A phenylalanine closes the chain of this target, a nucleotidyltransferase-like protein from Marinomonas foliarum, and its aromatic ring lies in the site where a two-helix minibinder of 66 residues is modelled.

Target sequence: MVIEFMLTKLPEGTEVYVFGSFINTASPNDLDILFLYDPSKCLPQNAYKEHLSFIEYLEVCSELKVDATLLTYEEQLESNFLAISKAIPVNECEELTKRFTRINYSLRSKFAAERGVSLTTIITIF

Starting binder: SLSEEEEELFEDFMEFMQEELDELKEKLEEEDDEEVIEELKEQIRILIAIKNGNEFWFSLVVLERQ

Predicted starting complex, target first:
């Protein structure tokens, strides 16, 4: 059986934020994520599909269902969603960063051993 | 900004993950046990997600440093 796997990056200019219970409580039920995107780079009718691979990554890292909100930059400006939700950039969320580090540990360790590179060097770069 | 050597190391890591993924796909093609097949499919899904996540995360690190 041949399974086609595509590497999918976020559309150019996309910003990703965390809000809601994940950053406000110790026991969140889900992971609330905001994607801000440029409609000239990603058509609104395709927005969910084009961000799905990153949604799946976040579900793996958090072990929670992701509740995705997708807004164009104009929709964010009109709604003031970032300020009202007190969303923070995903890369500034320490808990997600810790989970990302944890889930990568065995792969990075195996890579380090096979390439003769210290794991500390890899963690510092990546 | 990252050095050329640091970028090459990351590209090596991406290639390493692709090699790991290819190995899982080969095991899946050879496997007949339904429980093991489902386990391999889940491992493949997770590794794809990790590979995609590393590429996104690395672009954030590089962009932030520029």
């Amino acid at each position: 059986m041949v399974i086609e796997f595509m590497l999918t990056k976020l559309p150019e200019g996309t910003e990703v934020y965390v809000f809601g219970s994940f950053i406000n409580t110790a026991s969140p039920n889900d992971l609330d994520i905001l994607f801000l995107y440029d409609p000239s780079k990603c058509l609104p009718q395709n927005a969910y599909k084009e961000h799905l691979s990153f949604i799946e990554y976040l579900e793996v890292c958090s072990e929670l269902k992701v509740d995705a909100t997708l807004l164009t930059y104009e929709e964010q400006l009109e709604s003031n969603f970032l300020a009202i939700s007190k969303a923070i950039p995903v890369n500034e969320c320490e808990e997600l960063t810790k989970r990302f580090t944890r889930i990568n540990y065995s792969l990075r360790s195996k890579f380090a051993a096979e390439r003769g590179v210290s794991l500390t060097t890899i963690i510092t770069i990546f | 900004s990252l050095s050329e050597e640091e970028e090459e190391l990351f590209e090596d890591f991406m290639e390493f993950m692709q090699e790991e993924l290819d190995e899982l796909k080969e095991k899946l093609e050879e496997e007949d046990d339904e429980e093991v097949i489902e386990e391999l499919k889940e491992q493949i899904r997770i590794l794809i997600a990790i590979k995609n996540g590393n590429e996104f995360w690395f672009s954030l690190v590089v962009l932030e440093r520029q």

The structures, and the effect of every sequence change, are inferred by computation and have not been measured. Each mutant is built on the template, the best design so far, and compared with it. Replacements are always in the binder, and target residues are identified as such.

## Mutant 1

Problem: Indicate whether serine in place of Phe56 raises, lowers or preserves predicted binding.

Solution: It raises it greatly. On the second helix, Phe56 lies against target Leu10, Val16 and Phe54. Serine keeps Leu10 and Phe54 and adds a hydrogen bond to the Leu10 backbone, while binder Leu60 takes over Val16. A small polar side chain probably lets the helix settle better here. Ser56 enters the template.

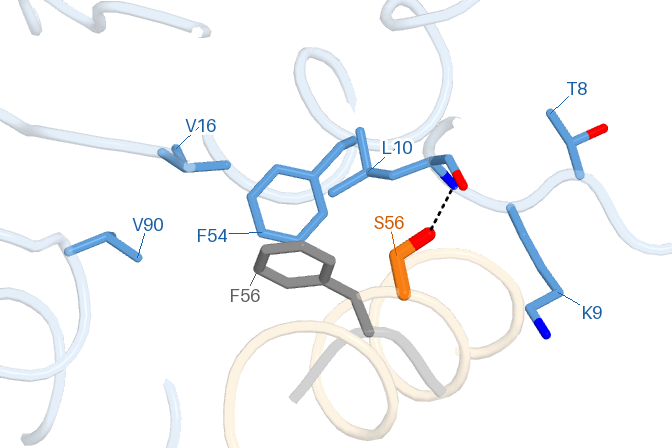
Serine in place of Phe56 near target Leu10, Val16 and Phe54, with the old side chain gray, the new one orange and target residues blue. Only one of the repeated predictions is pictured each time, with dashes for its possible hydrogen bonds; the description keeps to bonds found in a majority of the models.

## Mutant 2

Problem: What impact does alanine in place of Glu64 have on predicted binding strength?

Solution: Essentially none. Near the end of the second helix, Glu64 only grazes target Gly13, and alanine makes no lasting contact, so there seems little to lose. The template stands.

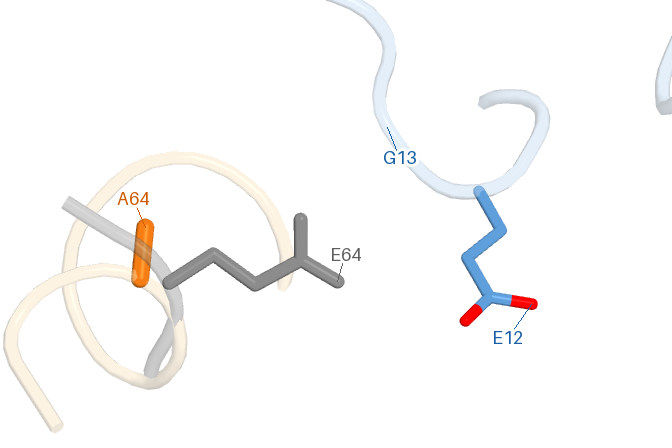
Alanine in place of Glu64, with target Glu12 and Gly13.

## Mutant 3

Problem: With valine in place of Leu9, methionine in place of Gln18 and isoleucine in place of Leu60, is predicted binding stronger or weaker?

Solution: Weaker. On the first helix, Leu9 reaches target Phe111, Val117 and Phe126, whereas the shorter valine meets only target Ile125. Met18 brushes target Leu7, and Ile60 adds target Leu10 and Phe54 to its Val16 contact. Lost packing at position 9 is a plausible but unisolated cause. The template keeps its residues.

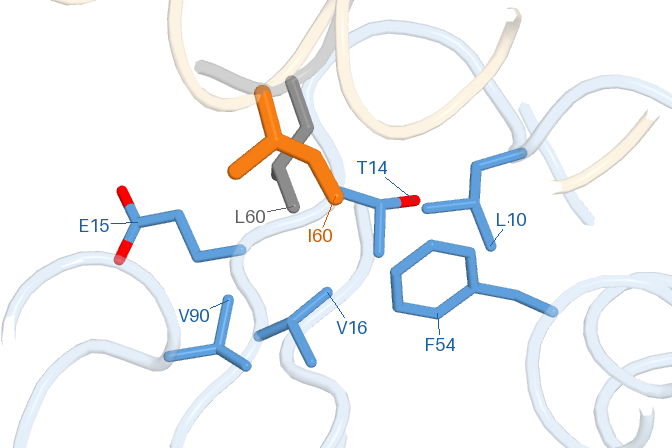
Isoleucine in place of Leu60, with target Leu10, Val16 and Phe54.

## Mutant 4

Problem: How does a mutant with aspartate in place of Glu20, glycine in place of Ile50 and isoleucine in place of Lys51 fare in the prediction?

Solution: Far worse. Asp20 keeps the salt bridge to target Lys110 but no longer packs against it. Gly50 gives up target Leu107, as does binder Leu47, and gains by Met17 on Leu107 and Ile51 on target Leu7 do not compensate. Glycine also tends to destabilize helices, which may contribute. None of the three is adopted.

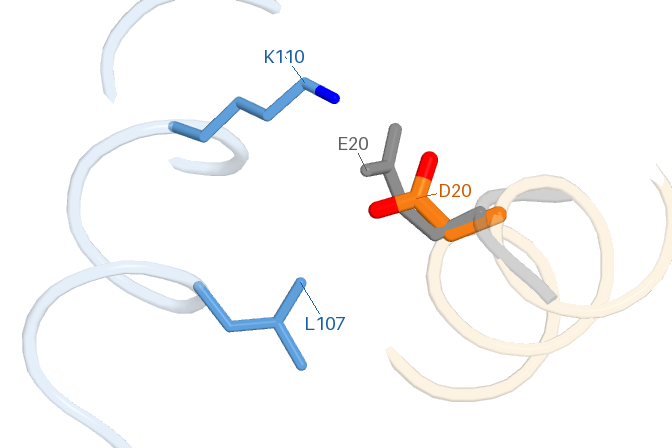
Aspartate in place of Glu20, with target Leu107 and Lys110.

## Mutant 5

Problem: Do isoleucine in place of Met14, isoleucine in place of Val61 and glutamine in place of Glu64 together raise, lower or preserve predicted binding?

Solution: They preserve it. Position 14 loses a faint touch on target Leu7. Position 61 leaves target Asn91 and skims target Phe126, while Gln64 hydrogen-bonds to Asn91. These small exchanges may cancel, and the template is unchanged.

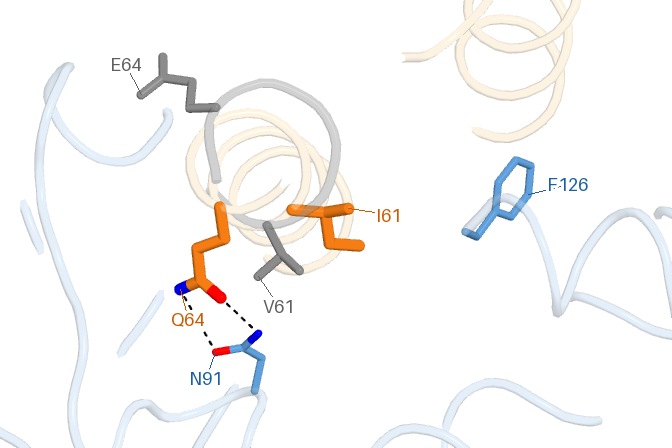
Glutamine in place of Glu64 and isoleucine in place of Val61, with target Asn91 and Phe126 and the old binder laid onto the new pose.

## Mutant 6

Problem: Identify the impact of tyrosine in place of Trp57 on predicted binding strength.

Solution: It is about the same. Trp57 rests on target Val90, Asn91 and Phe100. Tyrosine keeps Phe100 and trades the others for target Phe54, suggesting that either aromatic side chain can fill this hydrophobic spot. Trp57 stays.

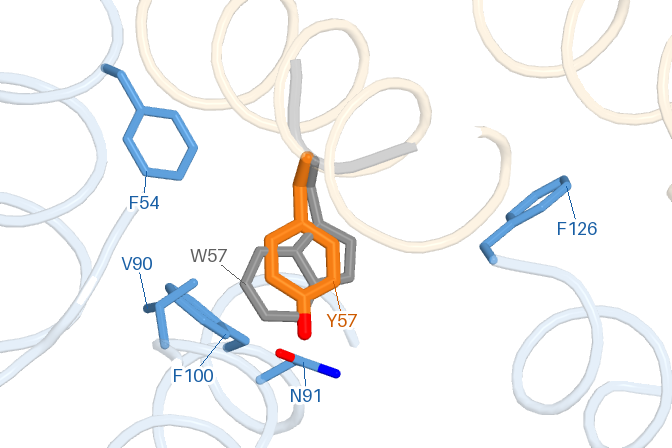
Tyrosine in place of Trp57, with target Phe54, Val90, Asn91 and Phe100.

## Mutant 7

Problem: Pick the word for predicted binding with tryptophan in place of Ser56: stronger or weaker?

Solution: Weaker. Tryptophan still meets target Leu10 and Phe54, but the hydrogen bond to the Leu10 backbone disappears. Both aromatic residues tried here trail serine, which suggests that its small size, its hydroxyl or both matter more than hydrophobic bulk. Ser56 stays.

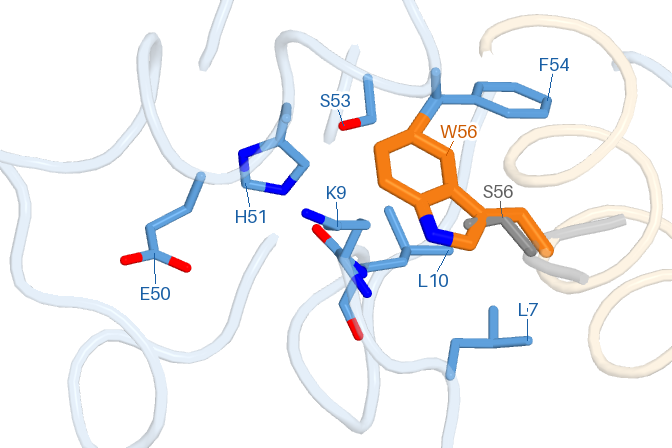
Tryptophan in place of Ser56, with target Lys9, Leu10 and Phe54.

## Mutant 8

Problem: With leucine in place of Phe13, histidine in place of Glu55 and alanine in place of Ser59, how is the mutant predicted to fare?

Solution: Worse. From the first helix, Phe13 spans target Leu107, Arg108, Phe111 and Phe126, while leucine reaches only the phenylalanines. His55 keeps target Lys9 but loses target Leu7, and Ala59 drops a slight touch on Lys9. The missing ring may matter most, though the replacements are not separated. The template stands.

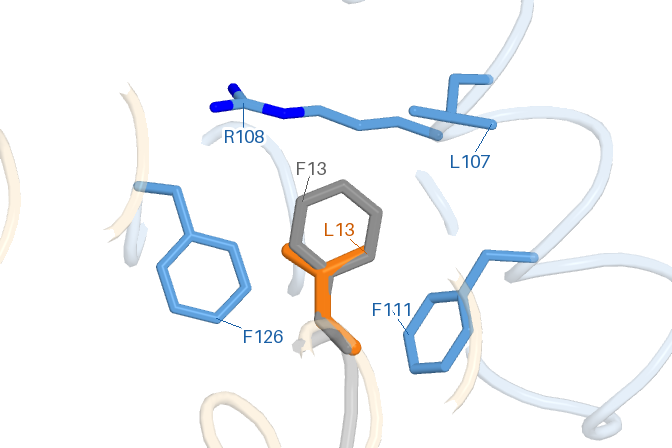
Leucine in place of Phe13, with target Leu107, Arg108, Phe111 and Phe126.

## Mutant 9

Problem: Indicate whether isoleucine in place of Lys51, on its own, raises, lowers or preserves predicted binding.

Solution: It preserves it. Both side chains merely graze target Leu7, and a new hydrogen bond from binder Asn52 to the backbone of target Thr8 brings no clear benefit. The loss in mutant 4 therefore probably involves its other replacements. Lys51 stays in the template.

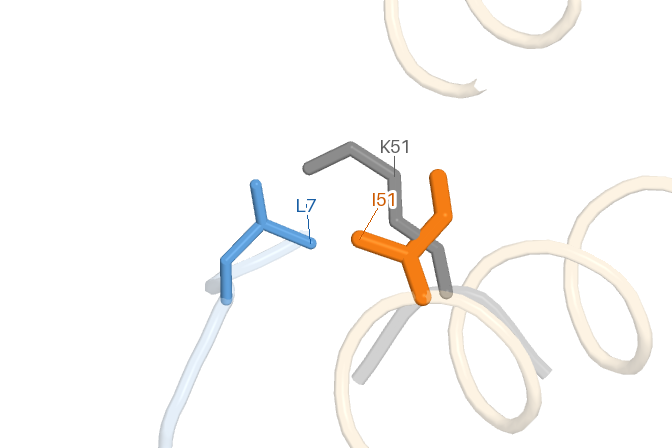
Isoleucine in place of Lys51, with target Leu7.

## Mutant 10

Problem: What does tyrosine in place of Phe13 do to predicted binding strength?

Solution: It leaves it about level. Tyrosine loses target Leu107 but holds target Arg108, Phe111 and Phe126, and binder Asn54 gains a hydrogen bond to Arg108. With the ring retained, an added hydroxyl appears tolerable. Phe13 stays.

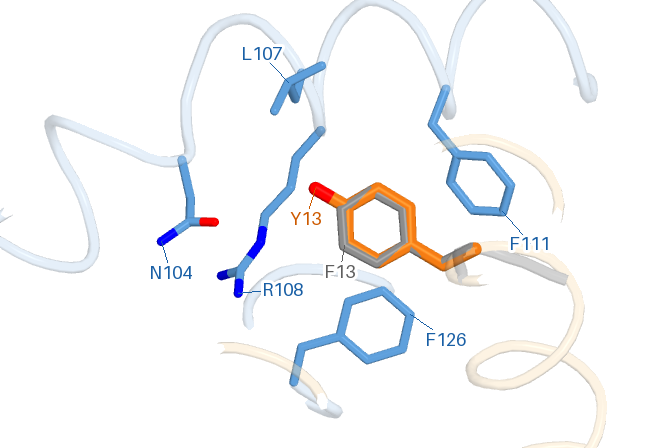
Tyrosine in place of Phe13, with target Leu107, Arg108, Phe111 and Phe126.

## Mutant 11

Problem: Is predicted binding stronger or weaker with tyrosine in place of Phe10, tryptophan in place of Ala49 and phenylalanine in place of Asn54?

Solution: Much weaker, and the binder can no longer be placed reliably. In the template, Phe10 lies on target Phe126, Ala49 sits against target Glu56, and Asn54 hydrogen-bonds to target Asn104. Large rings at 49 and 54 could crowd the interface, and phenylalanine cannot supply that hydrogen bond, but without a trustworthy structure this is conjecture. All three are discarded.

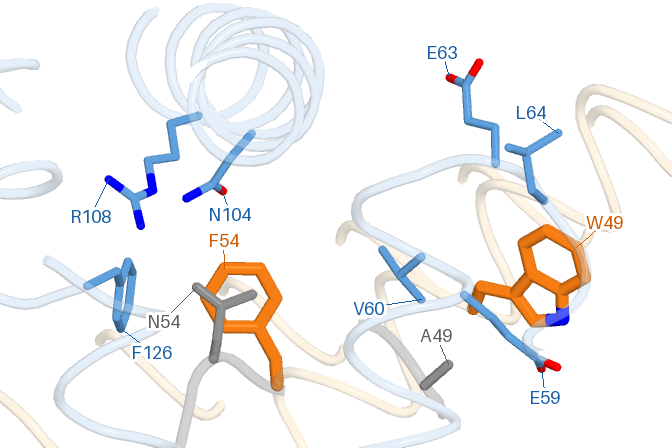
Tryptophan in place of Ala49 and phenylalanine in place of Asn54, with target Val60, Asn104 and Arg108.

## Mutant 12

Problem: How do methionine in place of Leu9, methionine in place of Gln18 and alanine in place of Leu47 fare together in the prediction?

Solution: Worse. Met9 keeps target Phe111 and Val117, exchanging target Phe126 for Thr121 and Ile125. Position 18 has no lasting contact before or after. Ala47 loses target Leu107, as does binder Ile50, although Met17 gains it. Thinner cover from the second helix over this leucine may explain the decline. The template is retained.

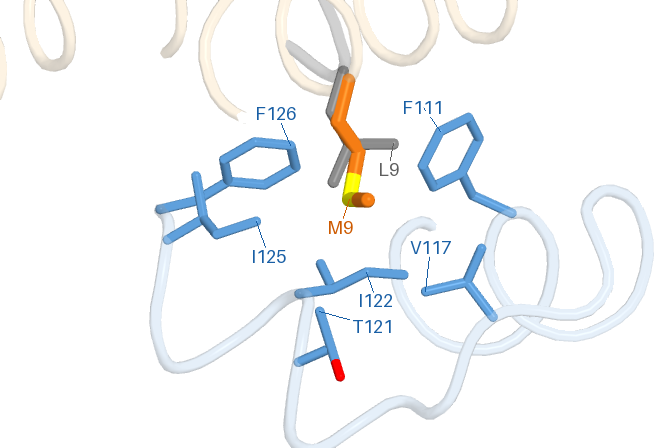
Methionine in place of Leu9, with target Phe111, Val117, Thr121, Ile125 and Phe126.

## Mutant 13

Problem: Do isoleucine in place of Lys51, glutamine in place of Glu55 and tryptophan in place of Phe58 raise, lower or preserve predicted binding?

Solution: They raise it. Phe58 hardly reaches target Ile125 and Phe126, whereas the larger tryptophan rests against both. Ile51 now lies on target Phe5, joined by binder Leu21 and Ile48. Gln55 keeps the contacts with target Leu7 and Lys9. Added hydrophobic packing at both ends of the target's chain is a likely explanation. Ile51 is neutral alone, so credit belongs to the combination, and all three enter the template.

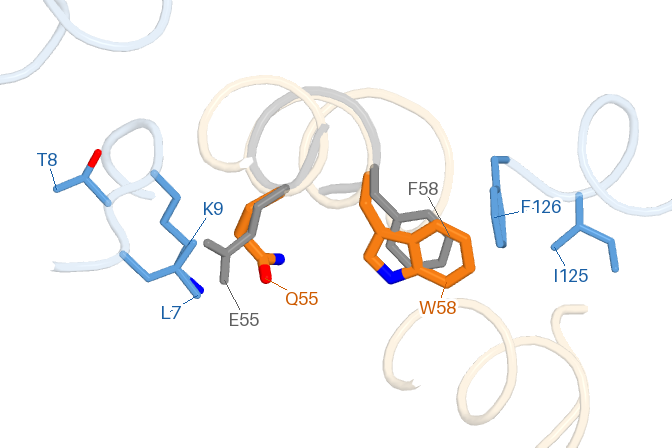
Glutamine in place of Glu55 and tryptophan in place of Phe58, with target Leu7, Lys9, Ile125 and Phe126.

## Mutant 14

Problem: Identify the impact of isoleucine in place of Val61 on predicted binding strength.

Solution: It hardly changes. Position 61 trades target Asn91 for target Phe126, and binder Arg65 gains a hydrogen bond to the backbone of target Ile125. As in mutant 5, moving this contact seems an even exchange. Val61 stays.

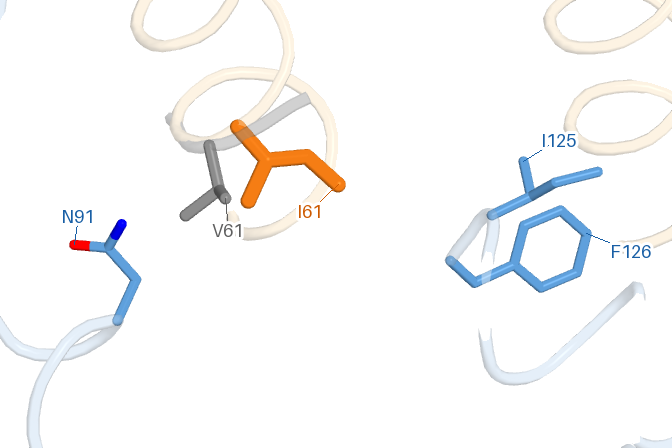
Isoleucine in place of Val61, with target Asn91, Ile125 and Phe126.

## Mutant 15

Problem: Stronger or weaker: what is predicted for tyrosine in place of Arg45, valine in place of Ile48 and leucine in place of Trp57?

Solution: Far weaker. Leu57 keeps target Phe100 and finds target Val2, but loses Val90 and Asn91. Val48 lets go of target Phe5, and position 45 still only skims target Val60. The binder shifts, breaking Asp12's salt bridge to target Arg115 and taking Phe16 and Met17 off target Leu107. Shrinking two hydrophobic side chains may unseat it, though neither can be blamed alone. The template stands.

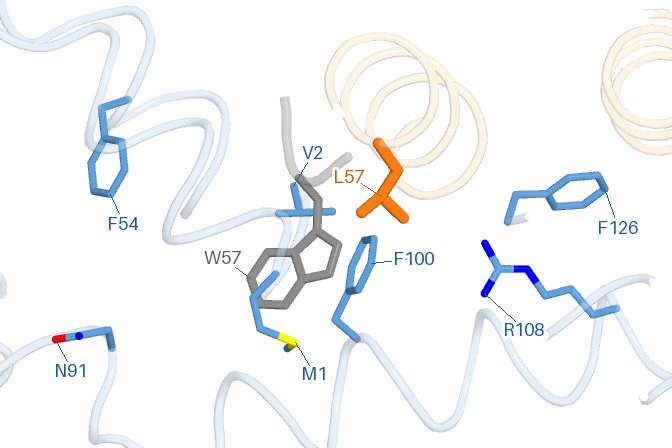
Leucine in place of Trp57, with target Val2, Asn91 and Phe100.

## Mutant 16

Problem: With tyrosine in place of Phe13, glutamate in place of Asp22 and glutamate in place of Val36, how is the mutant predicted to fare?

Solution: About equally. Tyr13 again gives up target Leu107 while keeping Arg108, Phe111 and Phe126, and binder Trp58 loses Phe126 without evident cost. Positions 22 and 36 make no lasting target contact in either form, which fits their apparent tolerance. The template is unchanged.

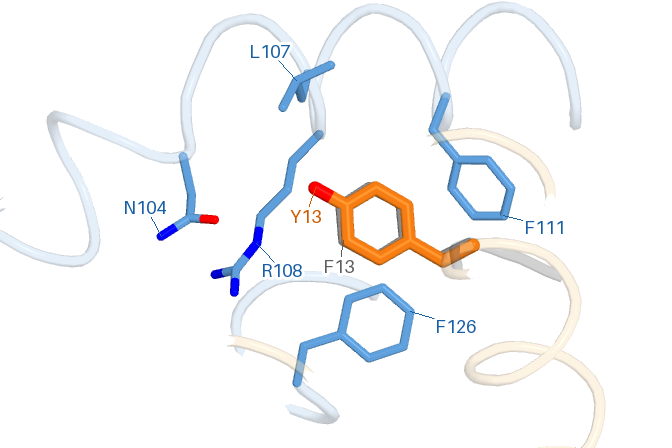
Tyrosine in place of Phe13, with target Leu107, Arg108, Phe111 and Phe126.

## What the target asks of a binder

The best design is mutant 13, carrying Ile51, Gln55, Ser56 and Trp58. It is predicted to bind far better than the starting binder, with a confidently modelled interface.

Final binder: SLSEEEEELFEDFMEFMQEELDELKEKLEEEDDEEVIEELKEQIRILIAIINGNQSWWSLVVLERQ

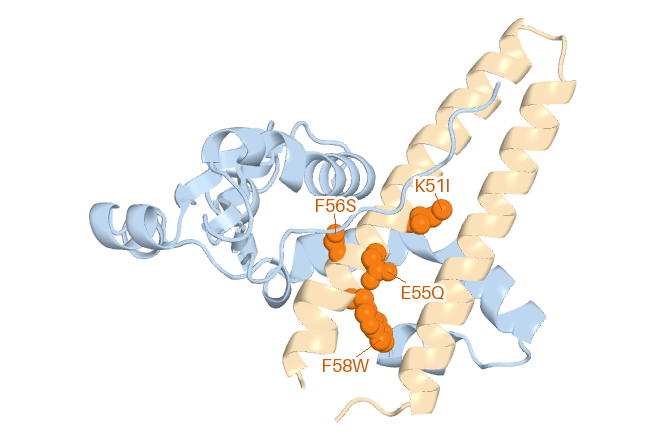
The whole final complex, with the target pale blue, the binder pale orange and the side chains that differ from the start as orange spheres.

On the first helix, the predictions favor a hydrophobic face of Leu9, Phe10, an aromatic residue at 13 and Phe16, covering target Leu107, Phe111 and Phe126. Asp12 and Glu20 border it with salt bridges to target Arg115 and Lys110.

On the second helix, the clearest preference is serine at 56, hydrogen-bonded to the backbone of target Leu10, beside an aromatic residue at 57 on target Phe100. The favored design also sets Leu47 and Ile50 on target Leu107, Ile48 and Ile51 on target Phe5, and Trp58 on target Ile125 and Phe126, with polar Asn54 facing target Asn104. Positions 22, 36, 61 and 64 tolerate the replacements tried.

The predictions argue against an aromatic residue at 56. Less certainly, since these replacements come only in groups, they discourage large rings at 49 and 54 and smaller side chains at 9, 13, 47, 48, 50 and 57.